The target is a bacterial four-helix bundle protein. Its binding site lay mostly along the helices, where aromatic and aliphatic side chains mingled with charged ones.

Target sequence: MHGHKGLDVWHKSIDFAVQVYTFTKDFPIDEKFSLVSQLKRAVVSIASNISEGAARNSSREYIQFLYIALGSASEIETQLIIASKNTTSAT

The starting design was a 72-residue minibinder with two helices facing that surface: NSDNEDSEYDKAIRKAFEIIYEFLELLLEDLEEMPEGGGDDDDDDDIEELMKPVRRMKDRLERIIREERDDQ

A model of the two together, with the target as the first chain:
């Protein structure tokens, strides 16, 4: 991690987590709260791993934490695709 | 059944796709601006290897978002 670059990405990842917490308040409570819980965990995992990598003084370690964050993003993508197909293909 | 309840769920899913897309876009900008990842050629290759799956995921999300916008 080299100075302010890691801090910029870290700040932006926190902003993304806050955005997710904000827009999930608009989800209907009854059928979708488990997806909301999964989304919240995943964006916190993304931000946490970026923060962990940014705290290191090694680009190699930063990259390793980014791979972990990308894995969390990939899990969310898959879950969202499944949810999208359930709403559109069921009818 | 294109009533408001399905619309709110689809809107929430679309927003989640956009959030991940915006995160990947910012991550790529940070990686592209890194000055060779510590000054060694090996670090530069590691950054390029990470950028490939990030770009692929960003491209997939962009297509999904665009298709939902056009599907109206």
């Amino acid at each position: 991690m080299h100075g302010h670059k890691g801090l910029d990405v870290w700040h932006k990842s926190i902003d993304f987590a806050v955005q997710v917490y904000t827009f999930t308040k608009d989800f209907p409570i009854d059928e979708k709260f488990s997806l909301v819980s999964q989304l919240k965990r995943a964006v916190v995992s993304i931000a946490s791993n970026i923060s962990e990598g940014a705290a290191r003084n090694s680009s190699r370690e930063y990259i390793q934490f980014l791979y972990i964050a990308l894995g969390s993003a990939s899990e969310i993508e898959t879950q969202l695709i499944i949810a999208s197909k359930n709403t559109t293909s069921a009818t | 059944n294109s009533d408001n309840e399905d619309s709110e769920y689809d809107k929430a899913i679309r927003k989640a796709f956009e959030i991940i897309y915006e995160f990947l876009e910012l991550l790529l900008e940070d990686l592209e601006e890194m000055p060779e990842g510590g000054g060694d050629d090996d670090d530069d290759d590691d950054i390029e290897e990470l950028m490939k799956p990030v770009r692929r995921m960003k491209d997939r999300l962009e297509r999904i978002i665009r298709e939902e916008r056009d599907d109206q």

Every structure and outcome here was computed, and none was checked by experiment. Replaced residues always belong to the binder, and the residues they touch belong to the target.

The first round made the replacement Asp30→Leu in the binder's first helix, where aspartate had touched the target's Val9 and hydrogen-bonded to Tyr62. This was predicted to boost binding, and the design became the running best. Leucine kept both neighbours and reached Lys5 and Gly6. Nonpolar packing probably suited this patch better than a partly buried charge.

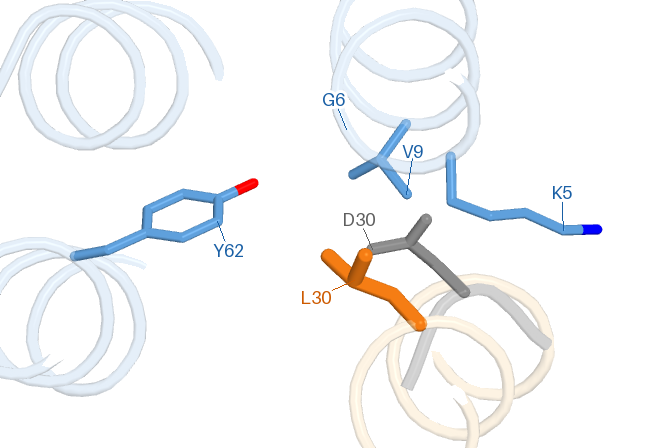
Asp30→Leu, with the old side chain in gray, the new one in orange, and target Lys5, Gly6, Val9 and Tyr62 in blue. Each close-up shows one of several predicted models, with close polar atoms joined by dashes; only those that persist from model to model count as bonds in the text.

Round two paired Ala12→Gly with Gly38→Asp. Alanine had rested on the target's Phe23 and Phe27, while the glycine had no lasting partner. Predicted binding was essentially unchanged, so neither was kept. Gly12 only grazed the rings and Asp38 found no partner, suggesting that alanine's methyl group added little.

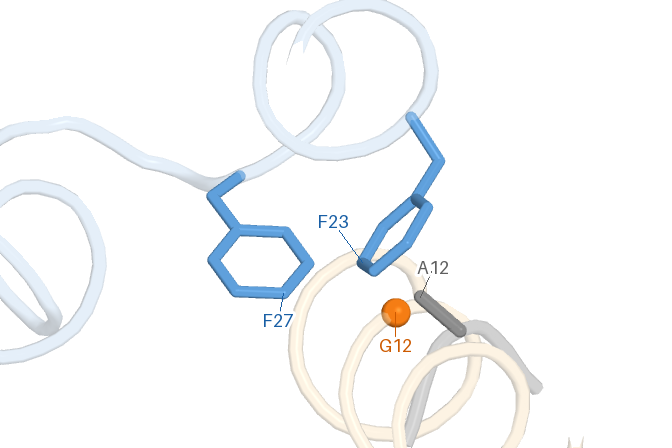
Ala12→Gly beside target Phe23 and Phe27.

Next came Tyr9→Phe and, in the second helix, Asp46→Glu. Tyrosine had lain against the target's Phe27, Leu35 and Thr87, and aspartate against Ile63. The pair made no real difference to predicted binding and was dropped. Phe9 met Phe27, Ala83 and Thr87, while Glu46 formed a salt bridge with target Arg60. The ring may have mattered more than its hydroxyl.

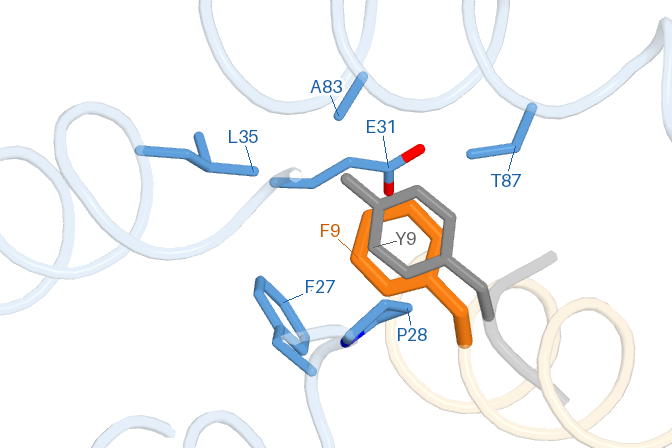
Tyr9→Phe among target Phe27, Leu35, Ala83 and Thr87.

Round four tried Ile19→Tyr and Ile20→Glu. The first isoleucine had touched the target's Phe16 and Gln19, the second Ile76. Together they were predicted to boost binding, and both entered the running best. Tyr19 added Asp15 to its partners, and Glu20 spanned Phe16, Ile76 and Glu77. Broader coverage may have helped, though neither replacement was isolated, and a glutamate beside another acid was no obvious advantage.

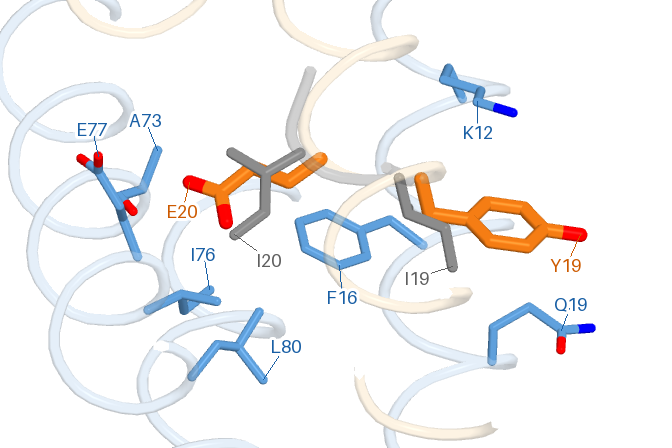
Ile19→Tyr and Ile20→Glu near target Phe16, Gln19, Ile76 and Glu77.

Phe17→Pro and Glu29→Pro followed. Phenylalanine had covered the target's Leu80 and Ile81, and glutamate had formed a salt bridge with Lys5. The pair was predicted to diminish binding sharply and was discarded. Pro17 hardly reached Leu80, and Pro29 touched Lys5 without the charge pairing. Proline also lacks the backbone hydrogen that stitches a helix together, so helix strain probably compounded the lost packing.

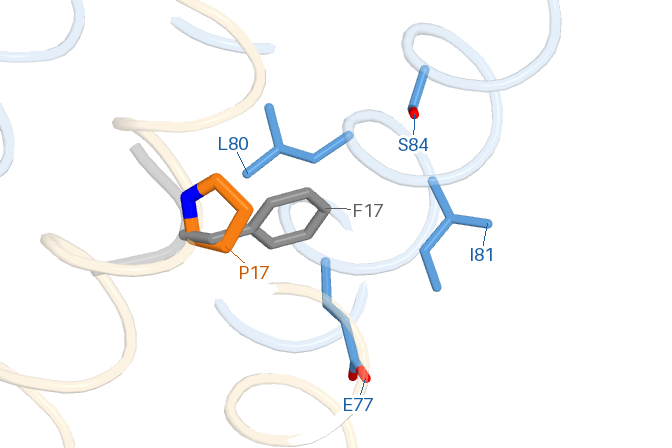
Phe17→Pro opposite target Leu80 and Ile81.

Round six combined Ala16→Ser, Leu31→His and Gly38→Phe. Alanine had sat against the target's Phe23 and Leu80, whereas leucine only brushed Leu66 and glycine Ser59. These were predicted to diminish binding, and the running best stood. Ser16 hydrogen-bonded to Gln19 and kept Leu80 but left Phe23, His31 had no steady partner, and Phe38 leaned on Ser59. Lost nonpolar contact may have contributed, but no single cause could be picked out.

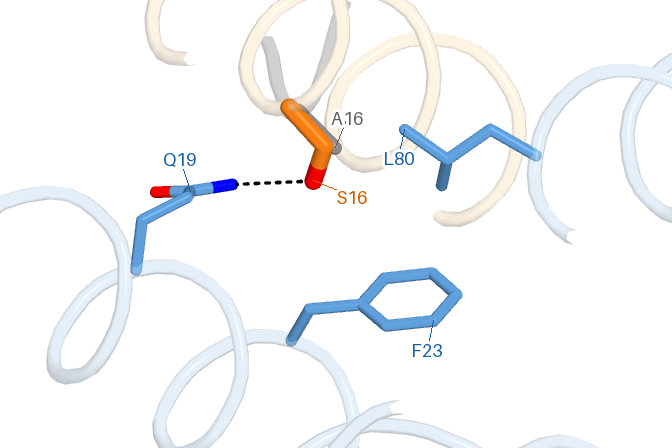
Ala16→Ser with target Gln19, Phe23 and Leu80.

In round seven the replacements were Asp10→Ile, Met57→Leu and Glu68→Leu. Aspartate had skimmed the target's Thr87, methionine had stretched over Leu70, Ala73 and Ser74, and glutamate had no regular contact. The trio was predicted to boost binding and was carried forward. Ile10 settled on Ser84, Leu57 met Ala73 and Glu77, and Leu68 stayed clear of the target. New packing or steadier helices could have been responsible, but the contacts offered no clear explanation.

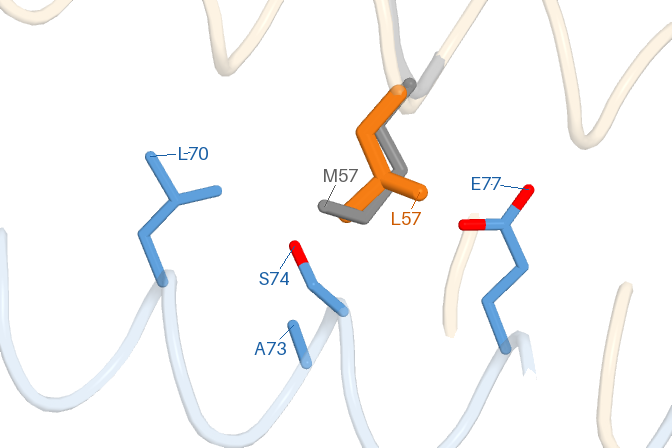
Met57→Leu facing target Leu70, Ala73, Ser74 and Glu77.

Round eight introduced Lys15→Arg, Phe17→Lys and Glu20→Asn. The old residues had touched, respectively, the target's Phe23; Glu77, Leu80 and Ile81; and Phe16, Ala73 and Ile76. The set was predicted to diminish binding greatly and was rejected. Arg15 stayed on Phe23. Lys17 hydrogen-bonded to Ser84 and Asn20 to the backbone of Ala73, but they let go of Ile81 and Ile76. The new polar bonds apparently could not repay the lost hydrophobic packing.

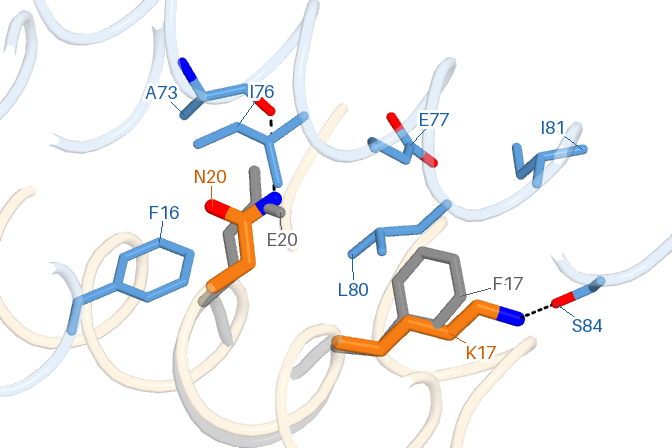
Phe17→Lys and Glu20→Asn near target Phe16, Ala73, Leu80, Ile81 and Ser84.

Tyr9→Asn and Leu50→Asn came next. By now tyrosine touched the target's Phe27, Pro28, Ala83 and Thr87, with hydrogen bonds to Glu31 and the backbone of Ala83. Leucine lay on Leu66 and Tyr67, and its backbone hydrogen-bonded to the latter. The asparagines were predicted to diminish binding and were not retained. Asn9 held only Thr87 and Asn50 only Tyr67, probably because short polar groups covered these greasy patches poorly.

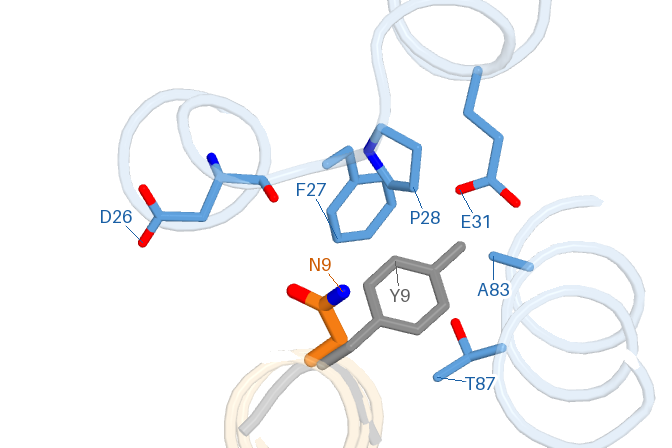
Tyr9→Asn beside target Phe27, Pro28, Glu31, Ala83 and Thr87.

Round ten made just Glu29→Ser, at a position that now scarcely touched the target's Lys5. Predicted binding held level, and glutamate stayed. Serine hydrogen-bonded to Lys5, but such a bond at the interface's edge likely gained little over bonding to water.

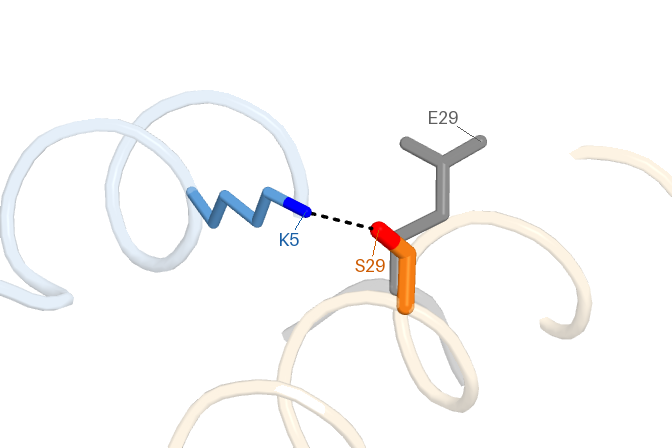
Glu29→Ser next to target Lys5.

Round eleven brought Tyr19→Phe, Glu20→Arg and Phe23→Met. Tyrosine had contacted the target's Phe16, Gln19 and Phe23, and glutamate its Phe16, Ala73 and Ile76. The binder's phenylalanine had nestled among Val9, Ser13, Ile46 and Ile50. The combination was predicted to diminish binding severely and was abandoned. The binder shifted: Phe19 took over much of that pocket, Met23 moved toward Leu66 and Leu70, and Arg20 formed a salt bridge with Glu77. That attraction evidently could not offset the disturbed fit.

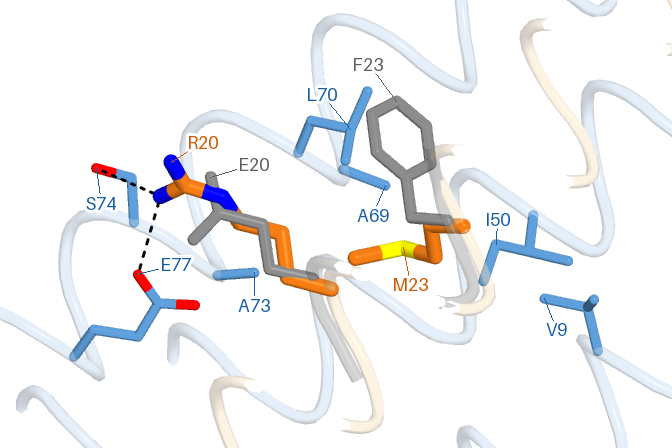
Glu20→Arg and Phe23→Met, with the old binder laid onto the new pose, near target Val9, Ile50, Leu70 and Glu77.

Then came Tyr19→Arg, Glu49→Lys and Leu57→His. Tyrosine had rested on the target's Phe16, Gln19 and Phe23, glutamate had grazed Tyr67, and leucine had met Ala73 and Glu77. These were predicted to diminish binding and were set aside. Arg19 and Lys49 kept the same neighbours, while His57 added Ser74 and a hydrogen bond to Glu77. The contacts did not explain the decline, though burying more polar groups may have been costly.

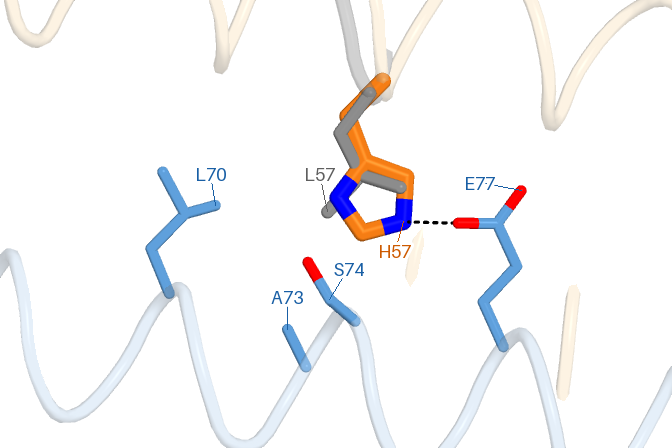
Leu57→His opposite target Ala73, Ser74 and Glu77.

Round thirteen tested Glu20→Asp and Phe23→Tyr. Glutamate had reached the target's Phe16, Ala73 and Ile76, and phenylalanine had filled the pocket of Val9, Ser13, Ile46 and Ile50. Binding was predicted to stay about the same, so the running best remained. Tyr23 occupied the same pocket, while Asp20 touched only Phe16. The pocket seemed to accept either ring, and glutamate's extra reach appeared dispensable.

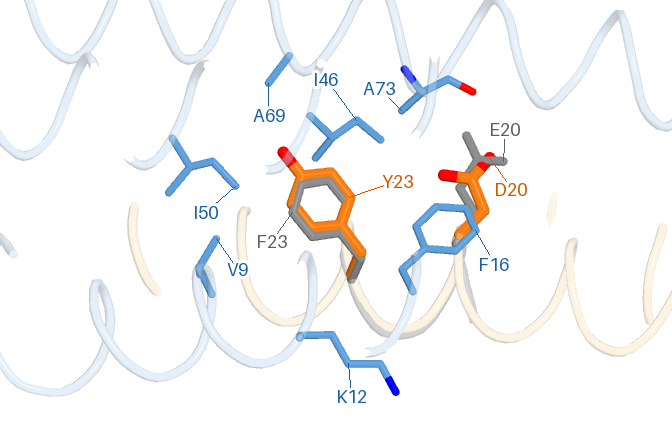
Glu20→Asp and Phe23→Tyr among target Val9, Phe16, Ile46 and Ile50.

Round fourteen grouped Ile10→Leu, Asp43→Asn and Leu50→Tyr. Isoleucine had touched the target's Ser84, aspartate had formed a salt bridge with its Arg60, and leucine had lain on Leu66 and Tyr67. The group was predicted to diminish binding and went no further. Leu10 kept Ser84, but Asn43 lost the bridge. Tyr50 traded Leu66 for Ile63 and gave up the backbone hydrogen bond to Tyr67. Either loss could have mattered.

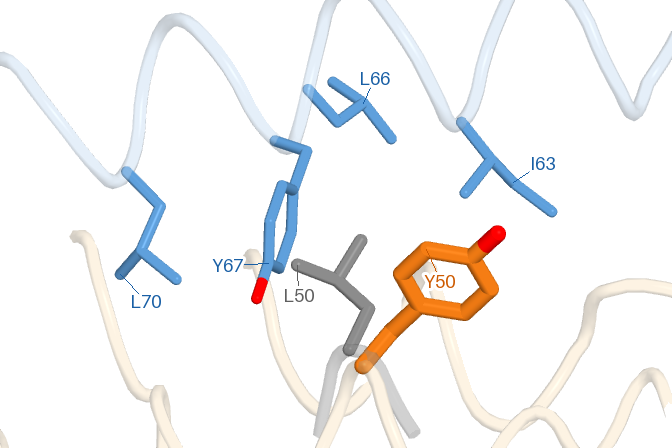
Ile10→Leu's companion replacement, Leu50→Tyr, against target Ile63, Leu66 and Tyr67.

Ala12→Gly returned alone in round fifteen, with alanine resting on the target's Phe23. Predicted binding barely moved, and alanine was kept. Glycine made only glancing contact with the ring, supporting the idea that this methyl group was a minor contributor.

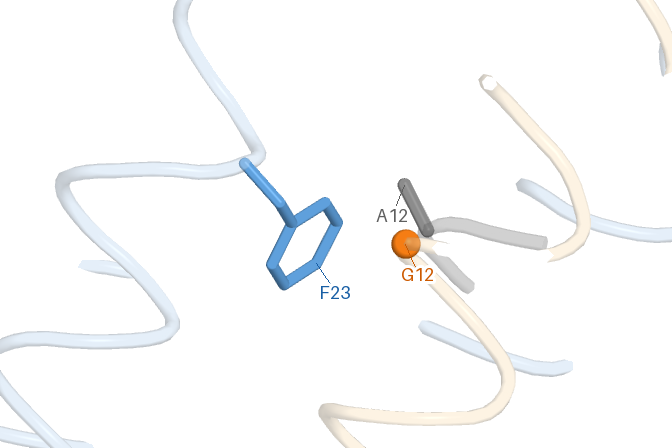
Ala12→Gly beside target Phe23.

Round sixteen joined Asp6→Met with Ala16→Lys. Aspartate had no steady partner, and alanine had touched the target's Phe23 and Leu80. The pair left predicted binding much as it was and was not adopted. Met6 reached Thr87, and Lys16 kept alanine's partners while adding Gln19 and Val20. Lysine's hydrocarbon stem probably stood in for the methyl group, without a net gain.

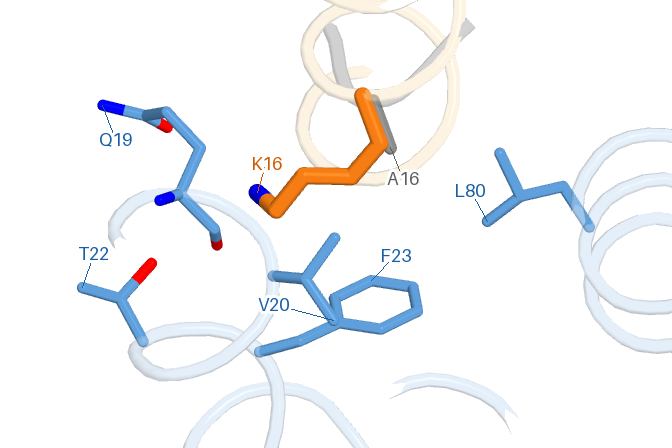
Ala16→Lys with target Gln19, Val20, Phe23 and Leu80.

The overall best was the design from round seven, carrying Asp10→Ile, Ile19→Tyr, Ile20→Glu, Asp30→Leu, Met57→Leu and Glu68→Leu. It was predicted to bind far better than the start, with a confidently modelled interface.

Final sequence: NSDNEDSEYIKAIRKAFEYEYEFLELLLELLEEMPEGGGDDDDDDDIEELMKPVRRLKDRLERIIRELRDDQ

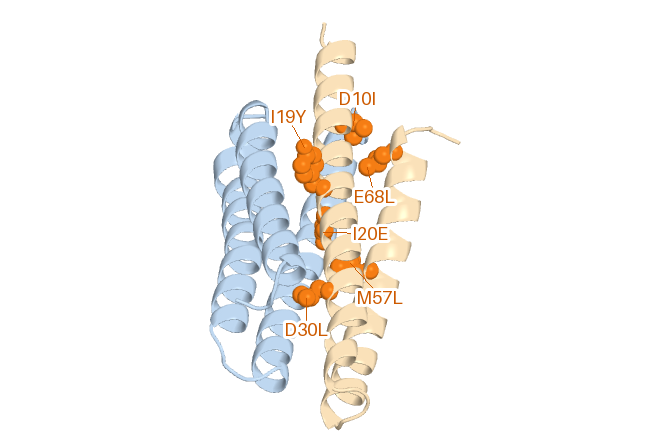
The whole final complex, with the target in pale blue, the binder in pale orange, and side chains that differ from the start as orange spheres.

For this target, the predictions favored broad nonpolar packing from both binder helices. The clearest evidence was for leucine at binder position 30, against the target's Val9 and Tyr62. Grouped replacements pointed to aromatic rings at binder position 9 by Phe27, at 17 over Leu80 and Ile81, and at 23 in the pocket by Ile46 and Ile50. They also supported leucine at 50 on Leu66 and Tyr67, and, more tentatively, tyrosine at 19, an acid at 20 and leucine at 57. Salt bridges flanked this core, including binder Asp43 with target Arg60 and binder Arg60 with target Glu77, while binder positions 12 and 29 tolerated change.

The predictions disfavored prolines within the first helix and polar side chains in place of the large hydrophobic ones. New hydrogen bonds and salt bridges did not rescue designs that had given up that packing.